# Fitting a minibinder to the fimbrial chaperone StdC

How does a small helical protein grip a surface that mixes tyrosine and proline rings with charged side chains and exposed backbone? That is the problem posed by this site on StdC, a fimbrial chaperone from Enterobacteriaceae. The rings offer nonpolar surface, while any polar group that gets buried needs a partner in place of water.

Target sequence: MTSRKRKLTAERNAGHLTLRNPTPYYITVAWLGADRSHRLSGFREGVMVPPLGNLPLKAVLPAETRTLWVGYIDDYGGLQMNRYTCDALNCAFKDAGATS

Starting binder, 87 residues: GKVVEEVGGIRLDEEIYKELSGSKARKALENLAEIYNSSSEEELREYAELYLEDKPPVNFSKYSKEEQLIIKLEPLFYEELAEKLLN

Here is the predicted structure of the unmutated complex.
């Protein structure tokens, strides 16, 4: 089963993230962190990324960081964490991070 | 319900219209209307089919009231679209 949330990507510009949603559905992002334990500076609460659109954030991913953890709320109210791999400008889905 | 507004081909009854009035969820309706207006009939049919088959999970307890309105709106949009296109 292909998760729509795996299609979400992120771009960083001067460290500030912009989330990109290529699907026709809203995607809710409940968590952003450079690791599984700490939210990014500037990310206070969940956001909804509009369909076929972008959402610029105040959240900052440090320039040296190669990993972004993206969380969403599953059917049971739990936090499902996906791991993203980053180069200098872009982060894209790598794996589902089977244990959250 | 009695239709009081139609946006992007989607009919809103009075109850939903009142919930959207003056809220950020109104922008969500506009975003969905843009999908309706900019997509081919074949694309819209595919979107509705995927939505019905693989609906996003819904657990409202962790969302703000504005977010809850958006989460309620999207299913209404795709369910209405499916009724128009898949019957």
């Amino acid at each position: 089963m292909t998760s729509r949330k795996r299609k979400l990507t992120a771009e960083r510009n001067a460290g500030h993230l912009t989330l990109r949603n290529p699907t026709p559905y809203y995607i809710t992002v409940a968590w952003l962190g450079a690791d599984r334990s700490h939210r990014l500076s500037g990310f206070r609460e969940g956001v909804m990324v509009p369909p076929l659109g972008n959402l610029p954030l105040k959240a900052v991913l440090p320039a040296e960081t190669r990993t972004l953890w993206v969380g969403y709320i599953d059917d049971y109210g739990g936090l499902q964490m996906n791991r993203y791999t980053c180069d200098a400008l872009n982060c894209a889905f790598k794996d589902a991070g089977a244990t959250s | 319900g009695k239709v009081v507004e139609e946006v992007g081909g989607i009919r809103l009854d009075e109850e939903i219209y009142k919930e959207l009035s003056g809220s950020k969820a109104r922008k969500a309706l506009e975003n969905l209307a843009e999908i309706y207006n900019s997509s081919s009939e074949e694309e819209l049919r595919e979107y509705a089919e995927l939505y019905l088959e693989d609906k996003p999970p819904v657990n409202f307890s962790k969302y703000s009231k504005e977010e809850q309105l958006i989460i309620k709106l999207e299913p209404l949009f795709y369910e209405e679209l499916a009724e128009k296109l898949l019957n």

All structures and binding changes here are computed, with nothing measured in the lab. Each round makes replacements in the template, the best binder so far, and is judged against it.

## E74Q + Y78F

I'd welcome your opinion: does E74Q + Y78F push predicted affinity up or down?

Down, and the variant has no reliable pose. In the template's helix 4, E74 and Y78 pack against target Y25 and hydrogen-bond to the backbone of target Y26 and P24, respectively. Glutamine removes a charge and phenylalanine a hydroxyl, so either bond could suffer.

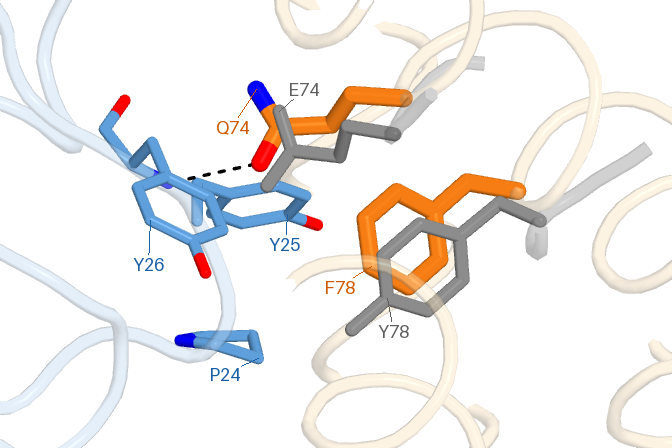
E74Q + Y78F near target P24, Y25 and Y26, with old side chains gray, new ones orange and target residues blue. Here and below, any dashes link polar atoms that lie close in one sampled model; the discussion ignores those that don't recur across predictions.

## L50E + Y63F

Does L50E + Y63F improve predicted binding, or is it a liability?

It improves predicted binding. In helix 3, L50 only grazes target Y25, whereas E50 packs against it and adds a hydrogen bond, plausibly suiting a ring with a polar tip. Loop residue 63 keeps target T28 but trades I73 for G46. Elsewhere, binder D54 gains contact with target M1, and binder K62 loses its hydrogen bond to target G77. Both replacements enter the template.

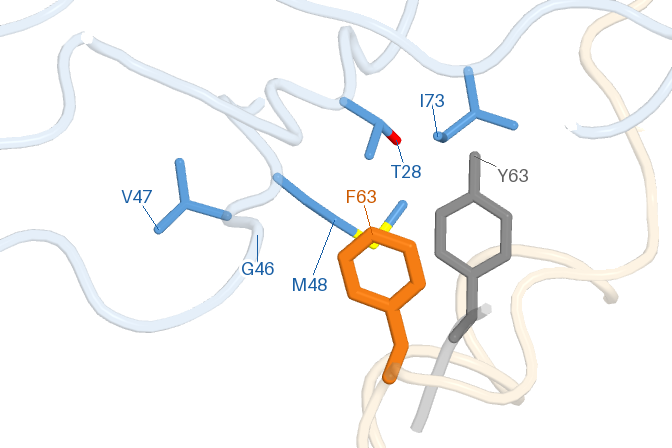
Y63F near target T28, G46 and I73.

## N31M + Y78Q

Would the N31M + Y78Q variant be expected to bind more weakly than the template, or more strongly?

Much more weakly, most likely, with no dependable pose. Methionine cannot reproduce the hydrogen bond from N31, in helix 2, to target Y26. Glutamine lacks the ring that Y78 lays against target Y25.

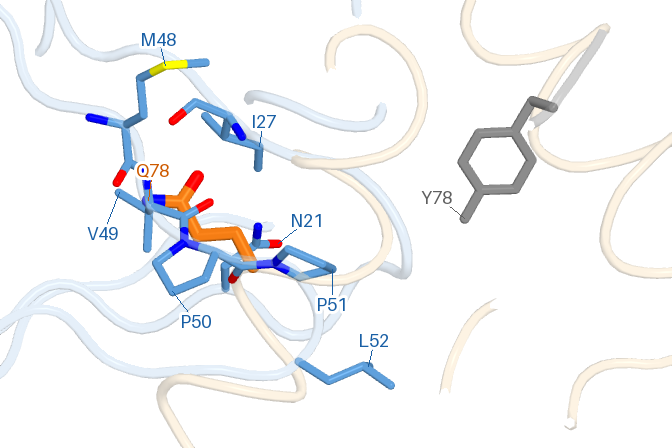
Y78Q, laid onto the template's pose, with target M48, P51 and L52.

## Y51H + Y78Q

True or false: Y51H + Y78Q strengthens predicted binding.

False; predicted binding gets far weaker, and the pose is uncertain. Binder Y51, in helix 3, and Y78 both pack against target Y25. Smaller, more polar side chains may cover that ring poorly.

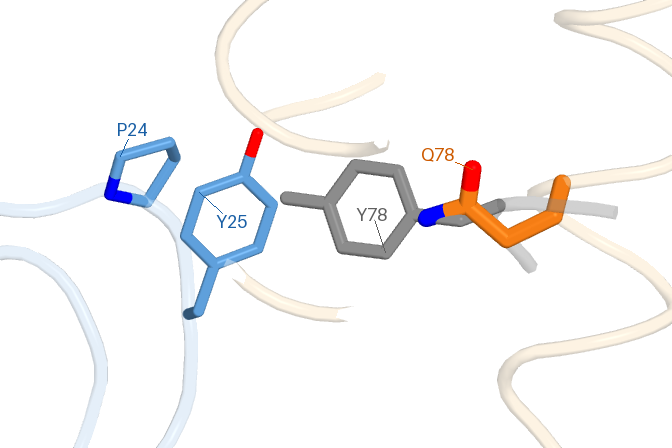
Y78Q, laid onto the template's pose, near target P24 and Y25.

## I35T + P57E

In your opinion, does I35T + P57E move predicted affinity up or down?

Sharply down, leaving no trustworthy pose. In helix 2, I35 rests on target P24 and P51, nonpolar rings that may suit threonine less well. Loop residue P57 lies against target D74 and D75, which could repel a glutamate.

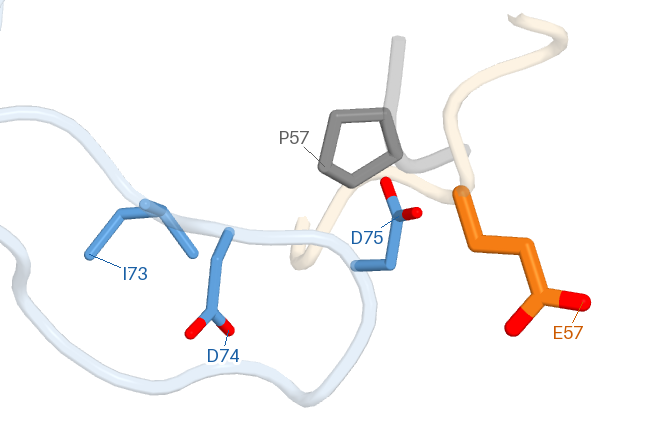
P57E, laid onto the template's pose, near target D74 and D75.

## I35W + Y78I

Is I35W + Y78I a predicted improvement or a liability?

A severe liability in the prediction, with no settled pose. Tryptophan may crowd the target prolines that I35 touches, while isoleucine at 78 cannot hydrogen-bond to the backbone of target P24.

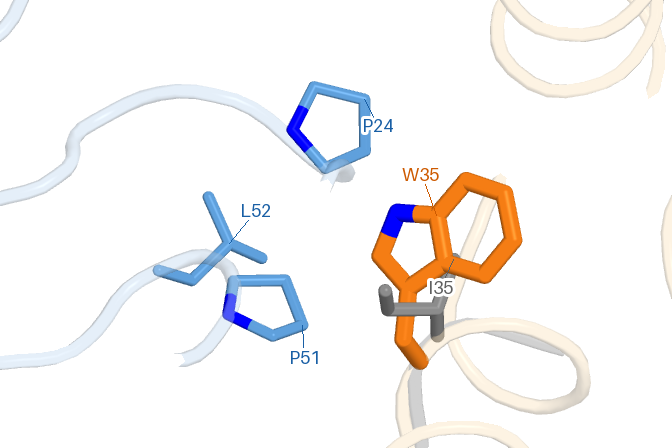
I35W, laid onto the template's pose, near target P24, P51 and L52.

## E50K + F63W

Should the E50K + F63W variant bind more weakly or more strongly in the model?

Probably far more weakly, and its placement is unclear. Lysine reverses the charge of the binder residue that hydrogen-bonds to target Y25. Tryptophan may be too bulky where F63 meets target T28 and G46.

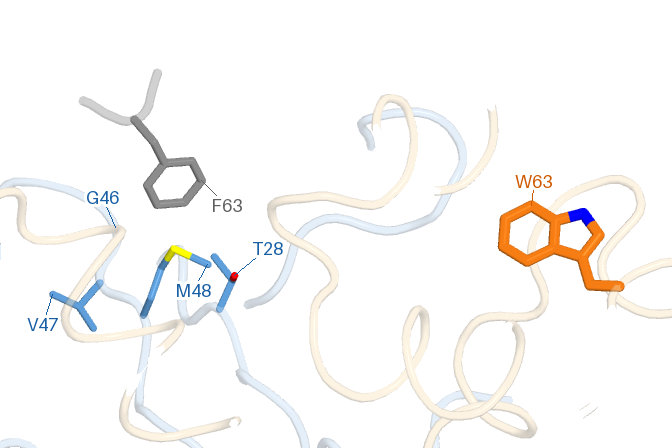
F63W, laid onto the template's pose, near target T28 and G46.

## A28S + E74D

True or false: A28S + E74D tightens modelled binding.

False; modelled binding weakens greatly, without a reliable pose. Serine puts a hydroxyl where A28, in helix 2, packs against target Y26. Aspartate keeps the charge of E74 but is one carbon shorter, perhaps too short to reach the Y26 backbone.

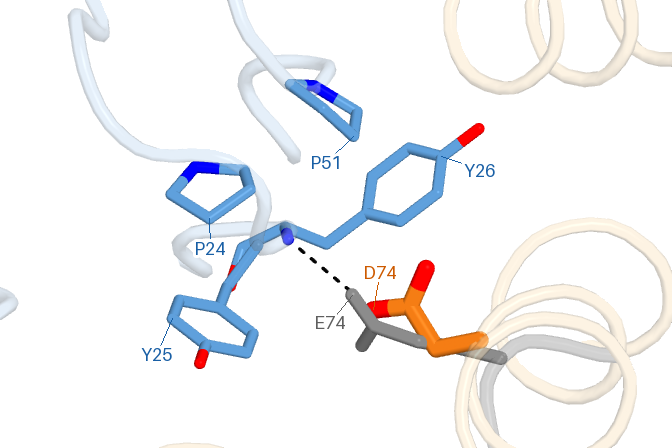
E74D near target P24, Y25 and Y26.

## Y47F + E53P

What is your view: does Y47F + E53P send predicted affinity up or down?

Far down, and no convincing pose emerges. In helix 3, Y47 packs against target P24 and bonds to target Y25 through its own backbone, both of which phenylalanine could in principle do. E53 merely brushes target M1, but proline there could distort the helix. The pair cannot separate these effects.

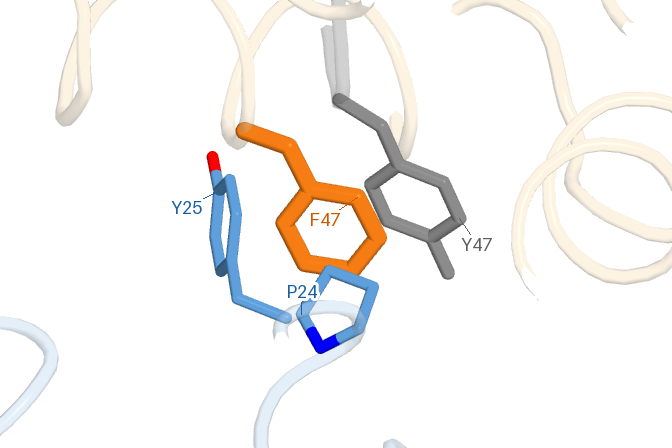
Y47F near target P24 and Y25.

## E67L + E74I

Does E67L + E74I help predicted binding or hurt it?

It hurts it badly, and the pose is unresolved. Leucine seems a reasonable partner for target M48, which E67 touches from helix 4. Isoleucine at 74, however, has no polar group to offer the backbone of target Y26.

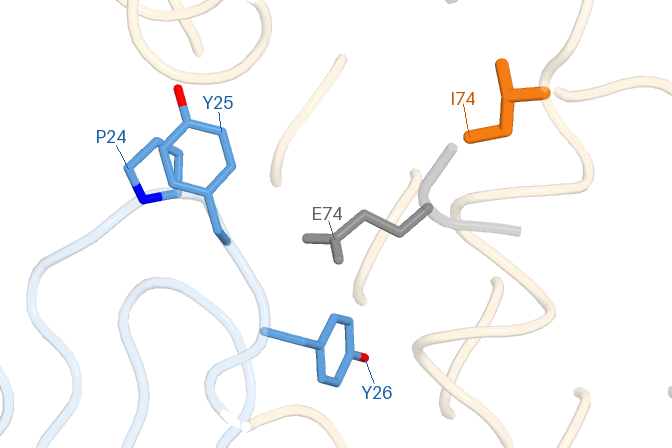
E74I, laid onto the template's pose, near target Y25 and Y26.

## E67Q + E74L

Would you expect weaker or stronger modelled binding from E67Q + E74L?

Much weaker, most likely, again without a credible pose. Glutamine preserves the shape of the residue against target M48, while leucine gives up the hydrogen bond to target Y26. Suspicion falls on position 74, although both replacements remove a negative charge.

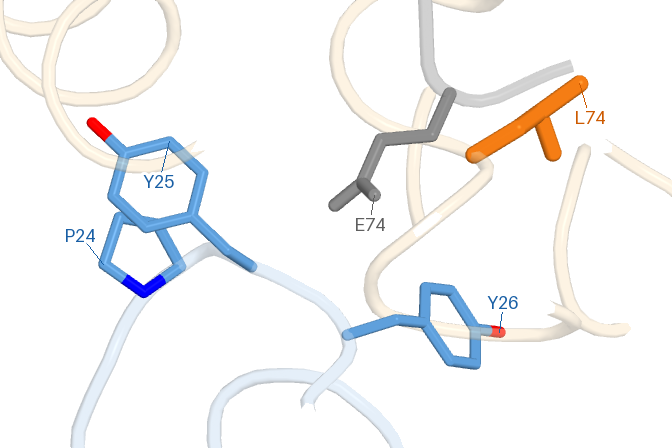
E74L, laid onto the template's pose, near target Y25 and Y26.

## D54E + F63W

True or false: D54E + F63W raises predicted affinity.

False; predicted affinity falls steeply, and the pose is in doubt. D54, in helix 3, hydrogen-bonds to the backbone of target M1 and T2, and through its own backbone to target R4. A longer side chain might upset that arrangement, or tryptophan might again crowd target T28 and G46.

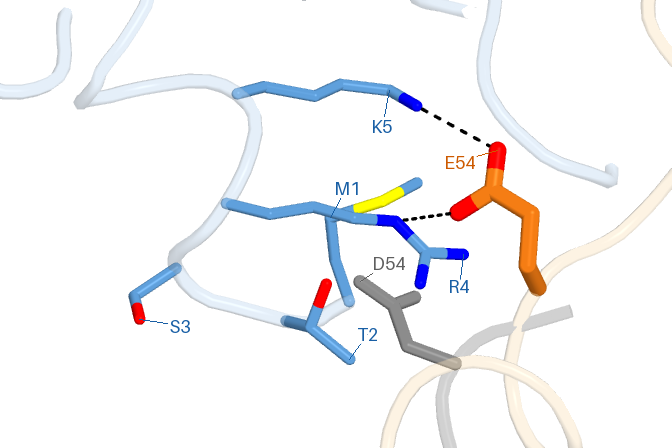
D54E near target M1, T2 and R4.

## I35M + Y78M

Up or down: where do you think I35M + Y78M takes predicted affinity?

Far down, with no firm pose. Methionine is nonpolar but flexible, and may fit target P24 and P51 less snugly than I35. At 78 it supplies neither a ring for target Y25 nor a hydroxyl for P24.

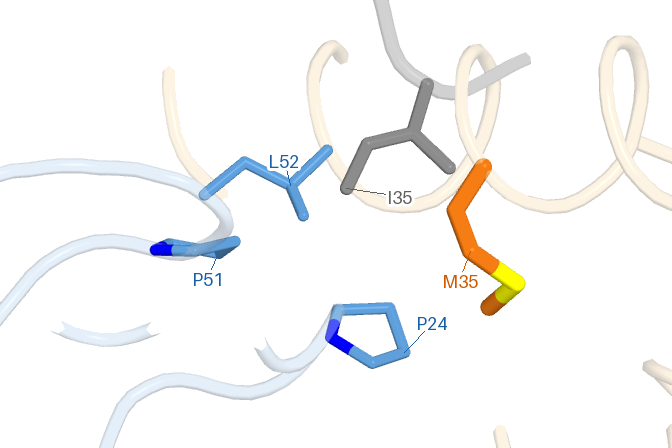
I35M near target P24, P51 and L52.

## Y51L + F60I

Does Y51L + F60I benefit modelled binding, or is it a liability?

It is a major liability in the model, which finds no reliable pose. Leucine removes an aromatic partner of target Y25. Loop residue F60 has no lasting target contact, so any effect there may act through the binder's own fold.

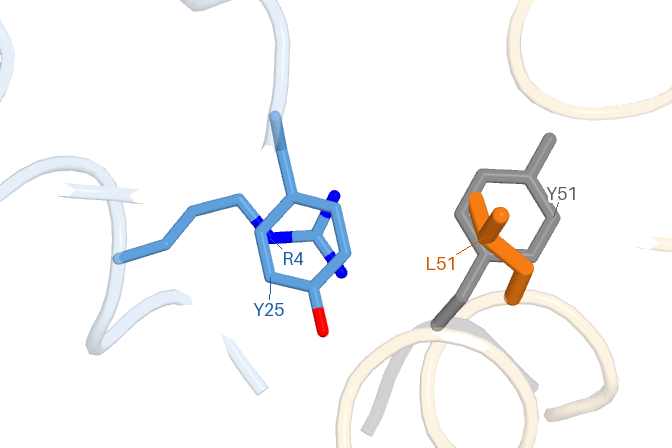
Y51L, laid onto the template's pose, near target R4 and Y25.

## Y47W + P75R

Is the Y47W + P75R variant predicted to bind more weakly or more strongly?

More strongly, most likely. W47 keeps the contact with target P24 and the backbone hydrogen bond to target Y25, and its broader ring now packs against Y25 too. Binder position 75 has no persistent target contact before or after, though removing proline could steady helix 4. Binder P57 loses contact with target D74, and binder F63 with target G46. Both replacements carry forward.

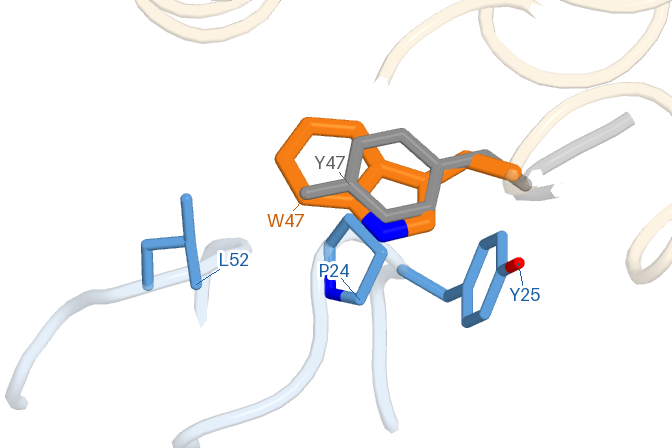
Y47W near target P24, Y25 and L52.

## I35V + I70W

True or false: I35V + I70W strengthens computed binding.

False; computed binding is far weaker, and the pose cannot be trusted. Valine trims a carbon from the contact with target P24 and P51. Tryptophan may overfill the space where I70, in helix 4, meets target Y26 and M48.

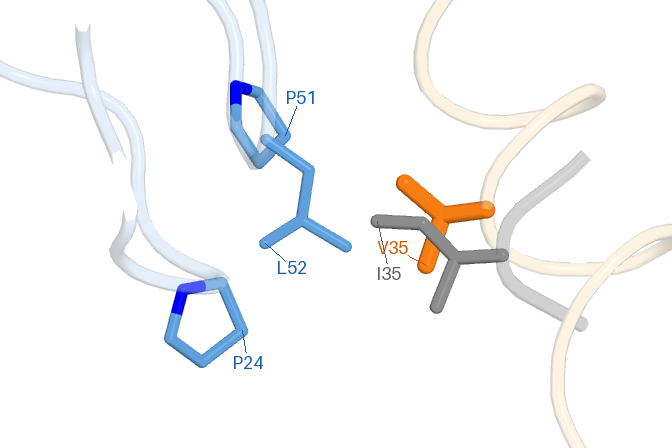
I35V near target P24, P51 and L52.

## N31V + L32F

I'd welcome your guess: does N31V + L32F push predicted affinity up or down?

Up. V31 gives up the hydrogen bond to target Y26 and packs against target P51. F32 reaches Y26, whereas L32 has no steady target contact. Nonpolar packing from helix 2 apparently outweighs the lost bond.

Elsewhere, binder E50 gains packing and a salt bridge with target R4, and binder W47 trades its packing on target Y25 for L52. Binder I35 leaves target P24, and binder E74 stops packing on target Y26. Both replacements join the template.

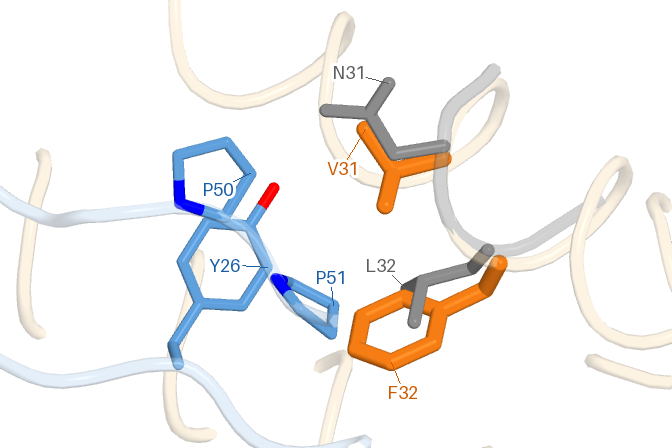
N31V + L32F near target Y26, P50 and P51.

## F32V + I35Y

Does F32V + I35Y improve predicted binding, or set it back?

It sets predicted binding far back. V32 loses the hold that F32 has on target Y26, and Y35 meets target P24 in place of P51 and L52. The pose shifts: binder W47 loses target L52 and its backbone hydrogen bond to target Y25, while binder P56 leaves target D75. Shrinking one side chain and enlarging its neighbor may reseat helix 2.

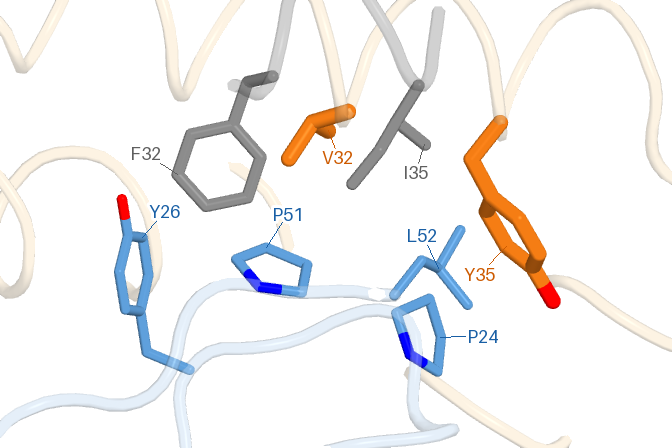
F32V + I35Y near target P24, Y26, P51 and L52.

## N59Y + I70R

Would the N59Y + I70R variant be expected to bind more weakly or more strongly?

More weakly, most likely. Loop residue 59 still packs against target Y76 but loses its backbone-to-backbone hydrogen bond with target D75. R70 keeps the contacts with target Y26 and M48, yet brings a charge to a largely nonpolar spot. Either could outweigh the new contact between binder F32 and target P51.

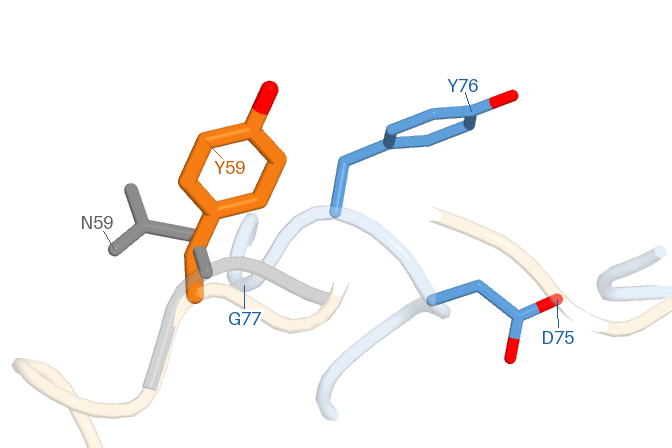
N59Y near target D75, Y76 and G77.

## What StdC wants from a binder

The best design carries L50E + Y63F, Y47W + P75R and N31V + L32F. Its predicted binding is far better than the starting binder's, and its interface is modelled with confidence.

Final binder: GKVVEEVGGIRLDEEIYKELSGSKARKALEVFAEIYNSSSEEELREWAEEYLEDKPPVNFSKFSKEEQLIIKLERLFYEELAEKLLN

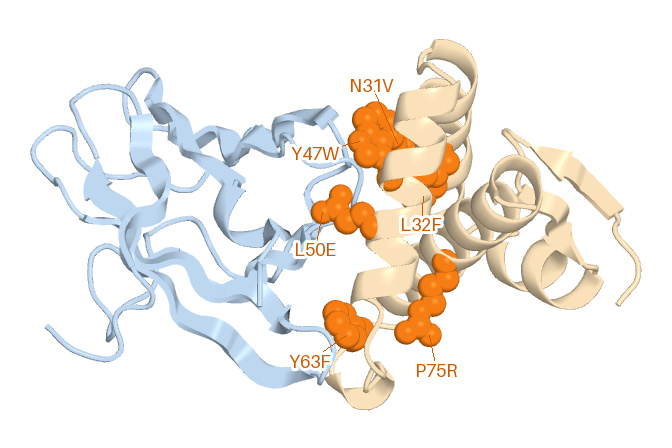
The final complex, with the target pale blue, the binder pale orange and side chains that differ from the start as orange spheres.

Replacements come in pairs throughout, so each single-position preference is an inference. The predictions favor surrounding target P24, Y25 and Y26 with rings and well-placed polar groups. Binder W47, Y51 and Y78 cover P24 and Y25, while E74 and Y78 hydrogen-bond to the target backbone. Every variant that alters 35, 51, 74 or 78 fares worse.

Around this center, the predictions favor nonpolar side chains of matched size: binder A28 and F32 against target Y26, V31 and I35 against P51, F63 against T28 and I73, and I70 against Y26 and M48. At the edges, acidic binder residues E50 and D54 pair with target R4, and the backbone of binder N59 bonds to target D75.

The modelled results argue against removing the polar groups at binder positions 74 and 78, shortening E74, or putting tryptophan at 35, 63 or 70. They also caution against positive charge at 50 or 70, an acid at 57 facing the target's aspartates, and proline at 53 in helix 3.